The target is a tetratricopeptide repeat protein from Pseudomonas, and the binder is a nanobody (VHH) of 116 residues. The site lies mostly along the target's helices, where a stretch of hydrophobic side chains is bordered by polar and charged ones.

Target sequence: MQHWKRTIEQANRCFNLGEWVEARELYLQALALAQVLFERWADVDEAVAACVISHHNLADLHLSLDQPEESAEYLCAIHQHLLRTMQDQRLPPALREAALRHSSSEHTRSSLQRHSAATSGLFYGAH

Starting nanobody: QVQLQESGGGLVQPGGSLRLSCAASGDVSSIVAMGWYRQSPGKQRELVATILRDGGKYHVYSVKGRFTISRENAKNAWYLQMNSLKPEDTGVYYCHAFLAKLKQSWGQGTQVTVSS

The two are predicted to dock like this:
Amino acid sequence: MQHWKRTIEQANRCFNLGEWVEARELYLQALALAQVLFERWADVDEAVAACVISHHNLADLHLSLDQPEESAEYLCAIHQHLLRTMQDQRLPPALREAALRHSSSEHTRSSLQRHSAATSGLFYGAH
Amino acid sequence: QVQLQESGGGLVQPGGSLRLSCAASGDVSSIVAMGWYRQSPGKQRELVATILRDGGKYHVYSVKGRFTISRENAKNAWYLQMNSLKPEDTGVYYCHAFLAKLKQSWGQGTQVTVSS
């Protein structure tokens, strides 16, 4: 978790300075980390939030680069990931319930609308 | 795309060591993270270790202190050094890559058998 947070904070600094290549590289590393540790995070809401935030940051970056098709791929991927998680009976109930909360919450839809109002913290580390 | 080729599996006695290798070819610059996964008979494939492009390493608890993931950038190669092997480490070991643009690549797997 701390590594993911440091990586996101670095990426956000690069993004805010307009250093898109470096920001993209760091956001990709944060996404990979969130996915690899998804089932191993102690806090299930943190696990889901890290995945959601990581996908949304890449979607937002690609919009800033006028790449709407790539942006849409990240949004579709996180939506599908949350749906698969909710329905996978092999996963812990707590993790499946966390995925349900995030899939139906304003985080998925309104994070694009709230992209300009960056927040800090575990559940909302974008920009 | 990226192609992954594992090698180094085999039969070893408990307490022994093996070094798995994963060679990557193709669009290797798109690799964001590499990992080793294993699948024991009758079980689901599970993460063993991962290494990020920034050099950050993660090992699952059951192998921490015994297994070490590493990379050799000059050869586009990744390694899993497996020491103090136990019978429960038996399984098929797969190299995995997270790629840019939400793509993934899997190797074909290499068998590791720990038996006396």
């Amino acid at each position: 978790m701390q590594h993911w947070k440091r990586t996101i904070e670095q990426a956000n600094r690069c993004f805010n300075l307009g250093e898109w290549v470096e920001a993209r590289e760091l956001y990709l590393q944060a996404l990979a980390l969130a996915q690899v540790l998804f089932e191993r995070w102690a806090d299930v809401d943190e696990a889901v939030a890290a995945c959601v935030i990581s996908h949304h940051n890449l979607a937002d970056l690609h919009l800033s680069l006028d790449q709407p098709e790539e942006s849409a791929e990240y949004l579709c991927a996180i939506h599908q990931h949350l749906l698969r998680t909710m329905q996978d009976q092999r996963l812990p109930p707590a993790l499946r319930e966390a995925a349900l909360r995030h899939s139906s919450s304003e985080h998925t839809r309104s994070s694009l609308q709230r992209h300009s109002a960056a927040t800090s913290g575990l559940f909302y580390g974008a920009h | 795309q990226v192609q992954l080729q594992e090698s180094g599996g085999g039969l070893v006695q408990p307490g022994g060591s093996l070094r798995l290798s994963c060679a990557a070819s193709g669009d290797v610059s798109s690799i964001v993270a590499m990992g080793w996964y294993r699948q024991s008979p009758g079980k689901q494939r599970e993460l063993v270790a991962t290494i990020l492009r920034d050099g950050g390493k993660y090992h699952v608890y059951s192998v921490k202190g015994r297994f070490t993931i590493s990379r050799e950038n000059a050869k586009n190669a990744w390694y899993l050094q497996m020491n103090s092997l136990k019978p429960e480490d038996t399984g098929v070991y797969y190299c995995h890559a997270f790629l840019a643009k939400l793509k993934q690549s899997w190797g074909q797997g290499t068998q590791v058998t720990v038996s006396s």

All the structures and binding outcomes here come from computation, and none has been measured. Numbering is sequential along each chain and follows no antibody scheme. Each variant is made from the best design so far, called the reference, and compared with it.

## Variant 1: R53Y

In the binder's CDR2, R53 forms a salt bridge with the target's E25 and lies against Q29. Judged against the reference, the R53Y variant's predicted hold on the target is far looser. No reliable bound structure emerges. Tyrosine has no positive charge to offer E25, so losing the salt bridge is a plausible cause.

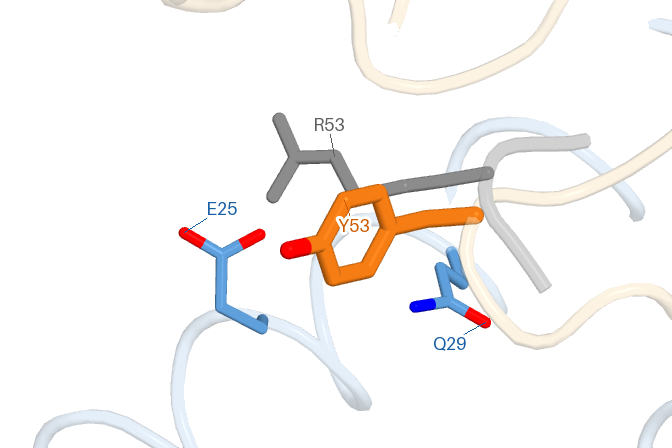
R53Y beside target E25 and Q29, with the old side chain in gray, the new one in orange and the target's residues in blue. The close-ups each come from a single predicted structure, whose polar contacts are dashed; a bond that most other predictions lack is treated as absent in the text.

## Variant 2: V32S

The binder's V32, in CDR1, rests against the target's L28 and Q29. V32S is predicted to make the binder much less potent, and its position on the target becomes uncertain. Serine is small and polar, so it probably cannot cover the greasy side chain of L28 as valine does.

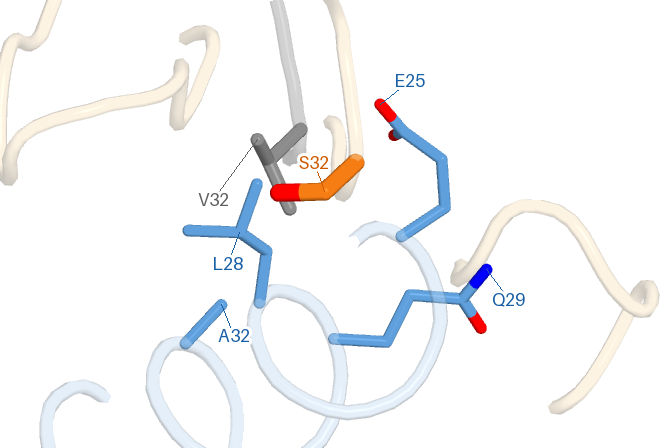
V32S with target residues E25, L28, Q29 and A32.

## Variant 3: V32M

V32M replaces the same valine, next to target L28 and Q29, with a longer, flexible side chain. This variant is expected to associate more readily than the reference, and it becomes the new reference.

Methionine keeps both neighbors. Elsewhere, binder F98 gains contact with target L31, while binder D54 loses a backbone hydrogen bond to Q29. Taken with the serine result, this suggests that position 32 benefits from a nonpolar side chain with some reach.

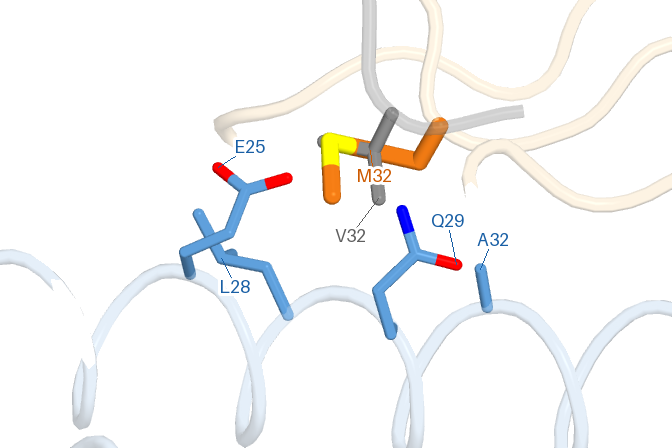
V32M with target residues E25, L28, Q29 and A32.

## Variant 4: L102F

In CDR3, L102 touches the target's L31, Y74 and A77. Modelling suggests that L102F impairs binding, so leucine stays.

The binder shifts, and the ring sits among target Q35, C51, H55, A77, I78 and H81. Binder M32 and R53 find new contacts, but M32 leaves target Q29, Q44 leaves target R90, and T50 leaves target V36. Accommodating the ring this way may cost more across the interface than it gains locally.

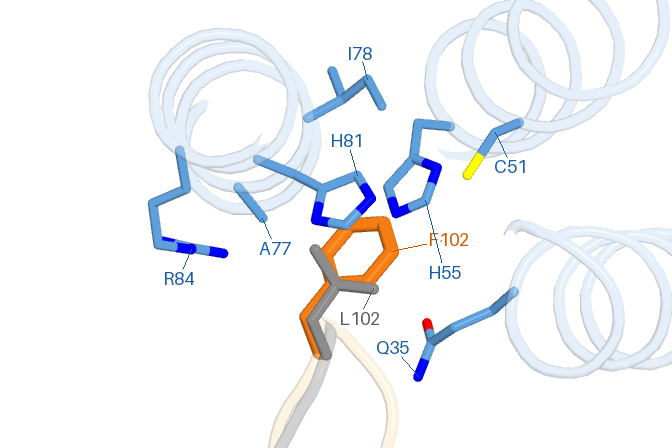
L102F, with the old binder laid onto the new pose, among target Q35, C51, H55, A77, I78, H81 and R84.

## Variant 5: R53N/Y58L

Both mutations fall in CDR2, where R53 pairs with target E25, and Y58 hydrogen-bonds to target H3 while lying against H3, L33 and L37. Compared with the reference, the R53N/Y58L variant's computed grip is far weaker. It has no dependable placement on the target. Asparagine lacks the charge and leucine the hydroxyl and ring, so either mutation, or both, could be responsible.

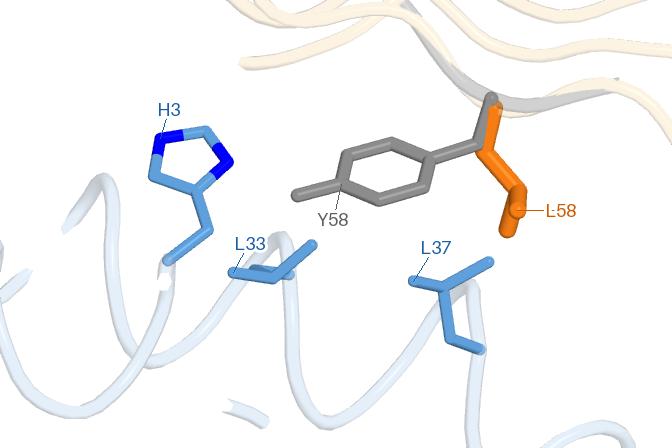
Y58L near target H3, L33 and L37, with the variant laid onto the earlier design's pose.

## Variant 6: Y58K/A100S

Here the tyrosine beside target H3, L33 and L37 becomes lysine, and CDR3's A100, which only grazes target L28, becomes serine. Y58K/A100S renders the binder far less potent in the prediction, which settles on no clear binding arrangement. A charged lysine probably suits the target's leucines poorly, though its effect cannot be separated from that of A100S.

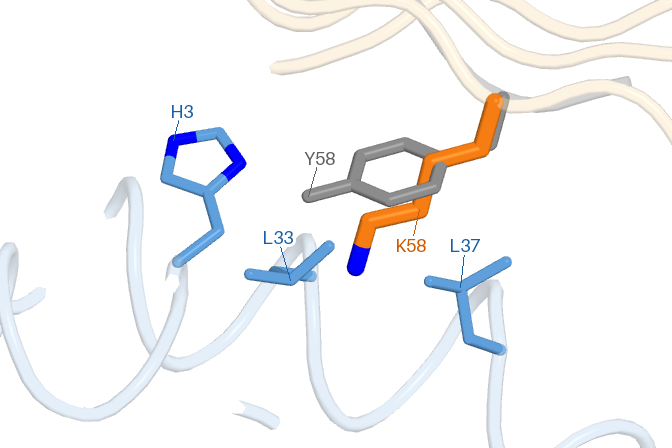
Y58K near target H3, L33 and L37, with the variant laid onto the earlier design's pose.

## Variant 7: D54Y

D54, in CDR2, makes a hydrogen bond to the target's H3. The D54Y variant is predicted to associate much less readily than the reference. There is no trustworthy complex to inspect, but a bulky ring may be unable to reproduce the short aspartate's bond, or may crowd its neighbors.

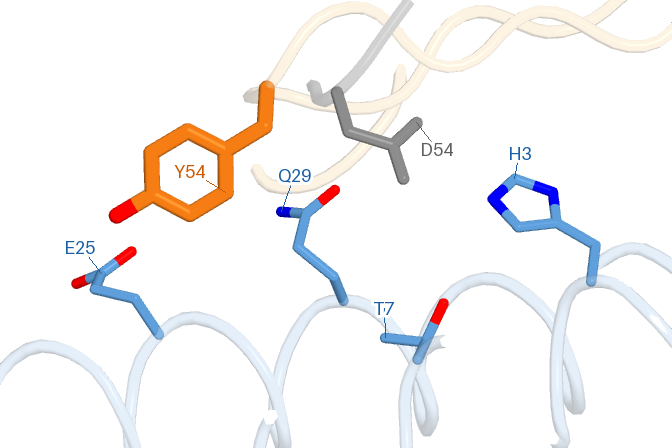
D54Y with target residues H3, T7, E25 and Q29.

## Variant 8: R53K

R53K exchanges the arginine that pairs with target E25 for another positively charged residue. In the model, it appears to improve binding, and it joins V32M in the reference.

Lysine preserves the salt bridge and lies against both E25 and Q29, while binder L52 picks up contact with target H3. The slimmer side chain may deliver the same charge with an easier fit against the helix.

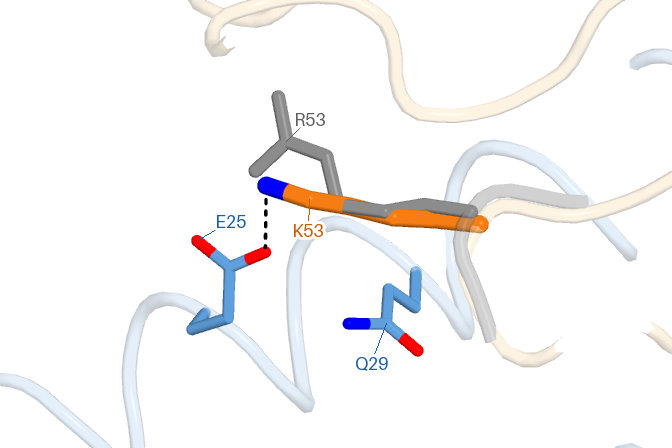
R53K with target residues E25 and Q29.

## Variant 9: K101P/L102F

These mutations are neighbors in CDR3. In the reference, K101 only brushes target R24, L28 and Y74, and L102 leans on Y74. Set against that design, the K101P/L102F variant's predicted hold is firmer, and both mutations are carried forward.

P101 nestles among target L31, H55, Y74 and A77, F102 lies against target E73 and Y74, and binder F98 gains contact with target V36. Proline may fill this hollow while stiffening the loop. L102F alone is unfavorable in an earlier reference, so the ring's value probably depends on its surroundings. K101P is not tested alone, and the credit belongs to the pair.

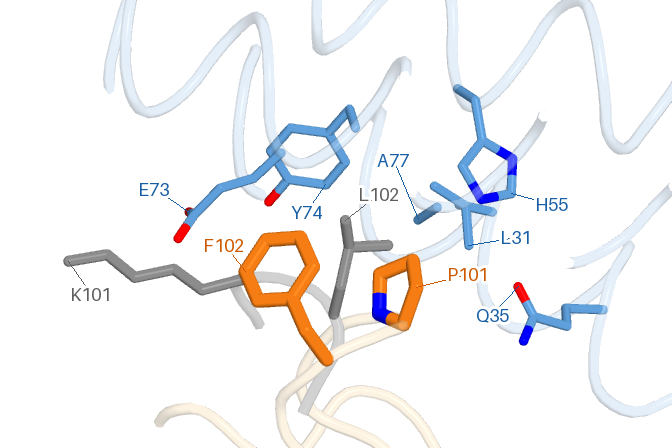
K101P/L102F, with the old binder laid onto the new pose, among target L31, Q35, H55, E73, Y74 and A77.

## Variant 10: K53Y

The binder's K53 now supplies the salt bridge to target E25 and touches Q29. K53Y is expected to leave the binder less potent, so lysine stays.

Tyrosine still reaches Q29, but the salt bridge is gone, as is the contact between binder L47 and target V36. This agrees with R53Y and suggests that contact with Q29 cannot substitute for a charge opposite E25.

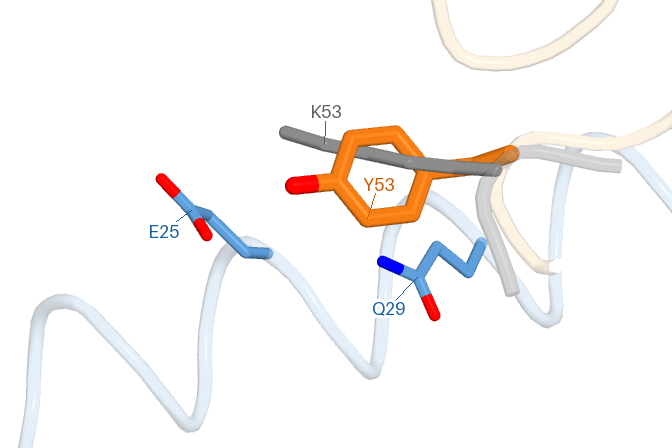
K53Y with target residues E25 and Q29.

## Variant 11: Y58L

This time Y58L comes alone, replacing the tyrosine that bonds to target H3 and covers L33 and L37. The variant is computed to associate far less readily than the reference.

Leucine retains only L37. Binder L47 also trades target V36 for R40, and binder P101 loses target A77. Hydrophobicity alone seems insufficient here: tyrosine probably works because it both spans the leucines and offers a hydrogen bond.

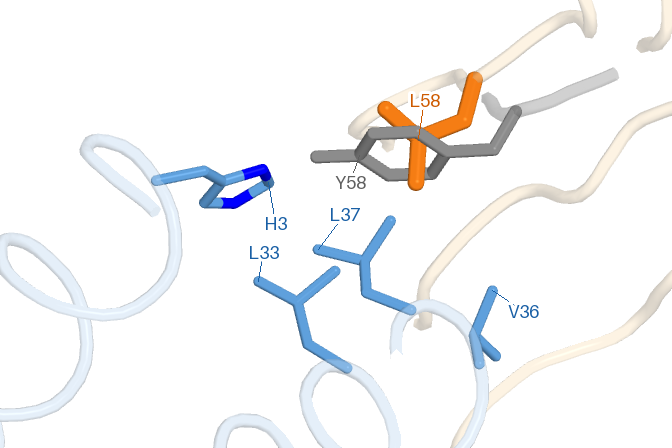
Y58L with target residues H3, L33, V36 and L37.

## Variant 12: L99R

L99, in CDR3, makes only glancing contact with target L28. L99R appears to have no real effect on predicted binding, and the reference keeps its leucine. Arginine skims L28 just as lightly, so its charge can probably stay in solvent.

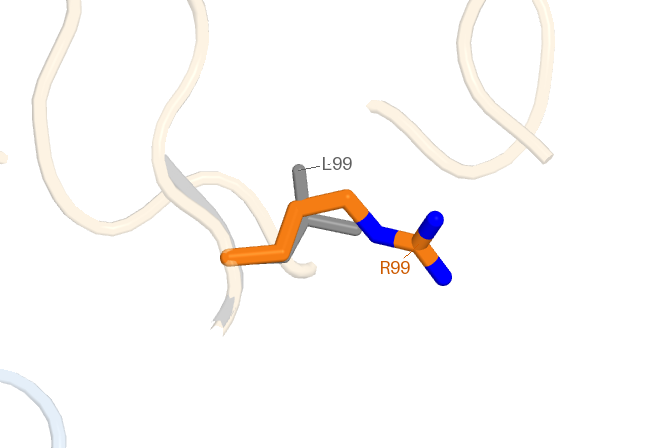
L99R, with no target residue close enough to be drawn.

## Variant 13: T50L/K53N

In CDR2, T50 sits against target V36, while K53 pairs with target E25 and touches Q29. Relative to the reference, the T50L/K53N variant's modelled hold is much looser, and the binder cannot be placed with confidence. Losing the charge fits the other results at position 53. Leucine might also crowd V36, but nothing isolates that effect.

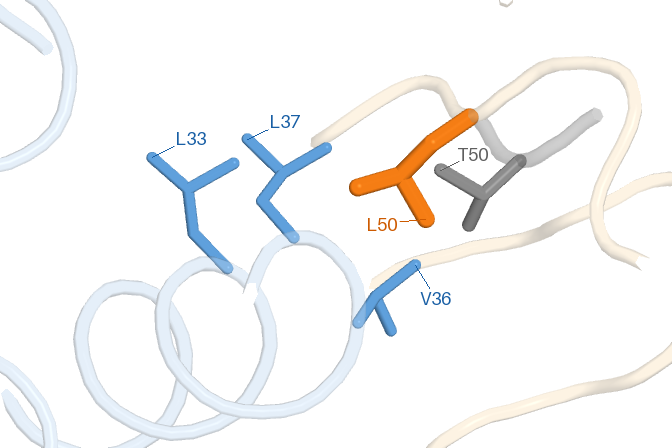
T50L with target residues L33, V36 and L37.

## Variant 14: L99F

L99F puts an aromatic ring in place of the leucine at the fringe of target L28. It is predicted to render the binder far less potent.

F99 makes no consistent contact with the target. Binder P101 loses target H55, while binder Y58 and F102 gain packing against target H3 and A77, respectively. These small changes do not explain so large a drop. Since flexible arginine is tolerated, one possibility is that the rigid ring disturbs the shape of CDR3.

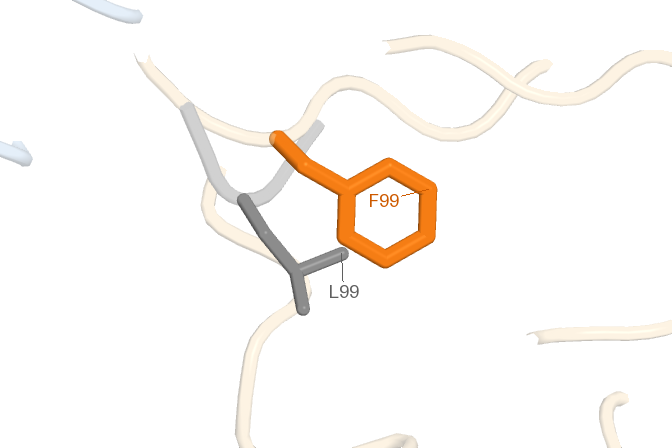
L99F, with no target residue near enough to be shown.

## Variant 15: F98T

The binder's F98, in CDR3, stretches across target L31, A32, Q35 and V36. The F98T variant is expected to associate far less readily than the reference.

Threonine reaches only A32, and binder P101 loses target L31, H55 and A77. New contacts from binder A100 to target L28 and from F102 to target A77 apparently do not compensate. The ring likely both covers the helix and helps seat the rest of the loop.

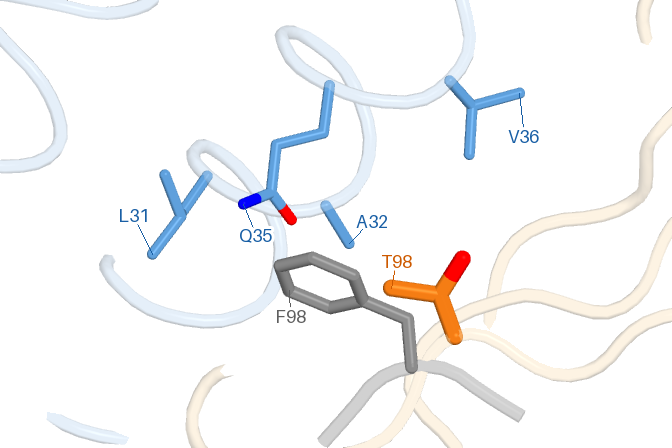
F98T with target residues L31, A32, Q35 and V36.

## Variant 16: L52T

L52, in CDR2, rests on target L33. L52T appears to leave computed binding about the same, so the reference is unchanged. Threonine touches target H3 instead of L33, which may be a roughly even trade.

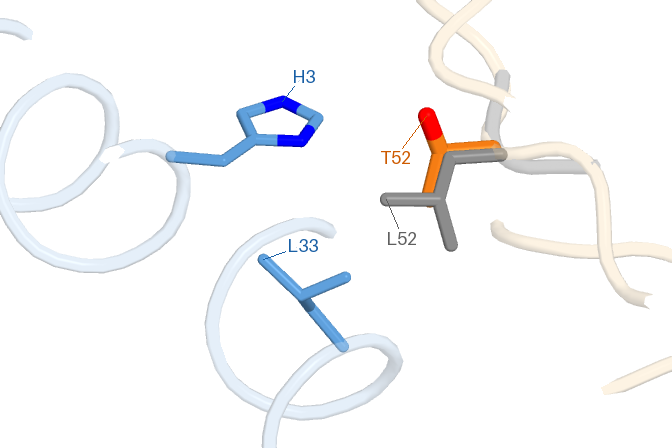
L52T with target residues H3 and L33.

## The final design

The best design overall is V32M/R53K/K101P/L102F. It is predicted to bind far better than the starting nanobody, and its interface is modelled with confidence.

Final nanobody: QVQLQESGGGLVQPGGSLRLSCAASGDVSSIMAMGWYRQSPGKQRELVATILKDGGKYHVYSVKGRFTISRENAKNAWYLQMNSLKPEDTGVYYCHAFLAPFKQSWGQGTQVTVSS

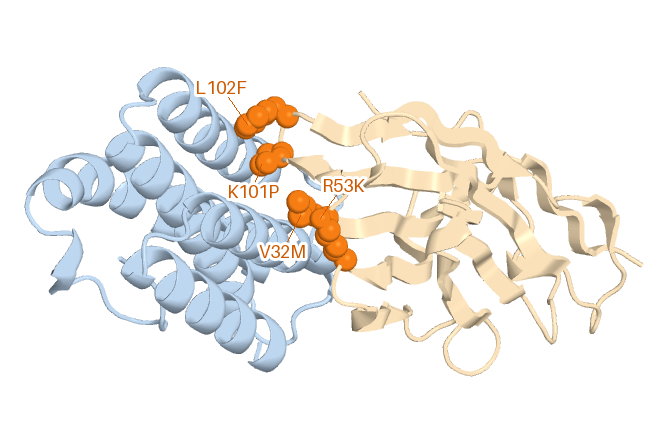
The whole final complex, with the target in pale blue, the binder in pale orange and the side chains that differ from the start as orange spheres.

## What this target wants from a binder

The predictions favor broad nonpolar coverage of the target from L28 to L37. On the binder, that means phenylalanine at 98 over L31, A32, Q35 and V36, methionine at 32 beside L28 and Q29, and tyrosine at 58 across L33 and L37. They also favor proline at 101 together with phenylalanine at 102, extending the interface over the target's H55, E73, Y74 and A77.

At the polar edge, the preferred designs place a positive charge at binder position 53 opposite target E25, with lysine ahead of arginine, and keep the hydrogen bonds from D54 and Y58 to target H3. Binder L47 and T50 on target V36, and Q44 on target R90, complete the modelled interface, though their individual contributions are untested.

The predictions argue against removing the charge at 53, putting a small polar residue at 32 or 98, giving up the tyrosine at 58, or introducing F102 without P101. Positions 52 and 99 tolerate threonine and arginine, respectively, but aromatic rings are disfavored at 54 and even at 99, where the side chain hardly meets the target.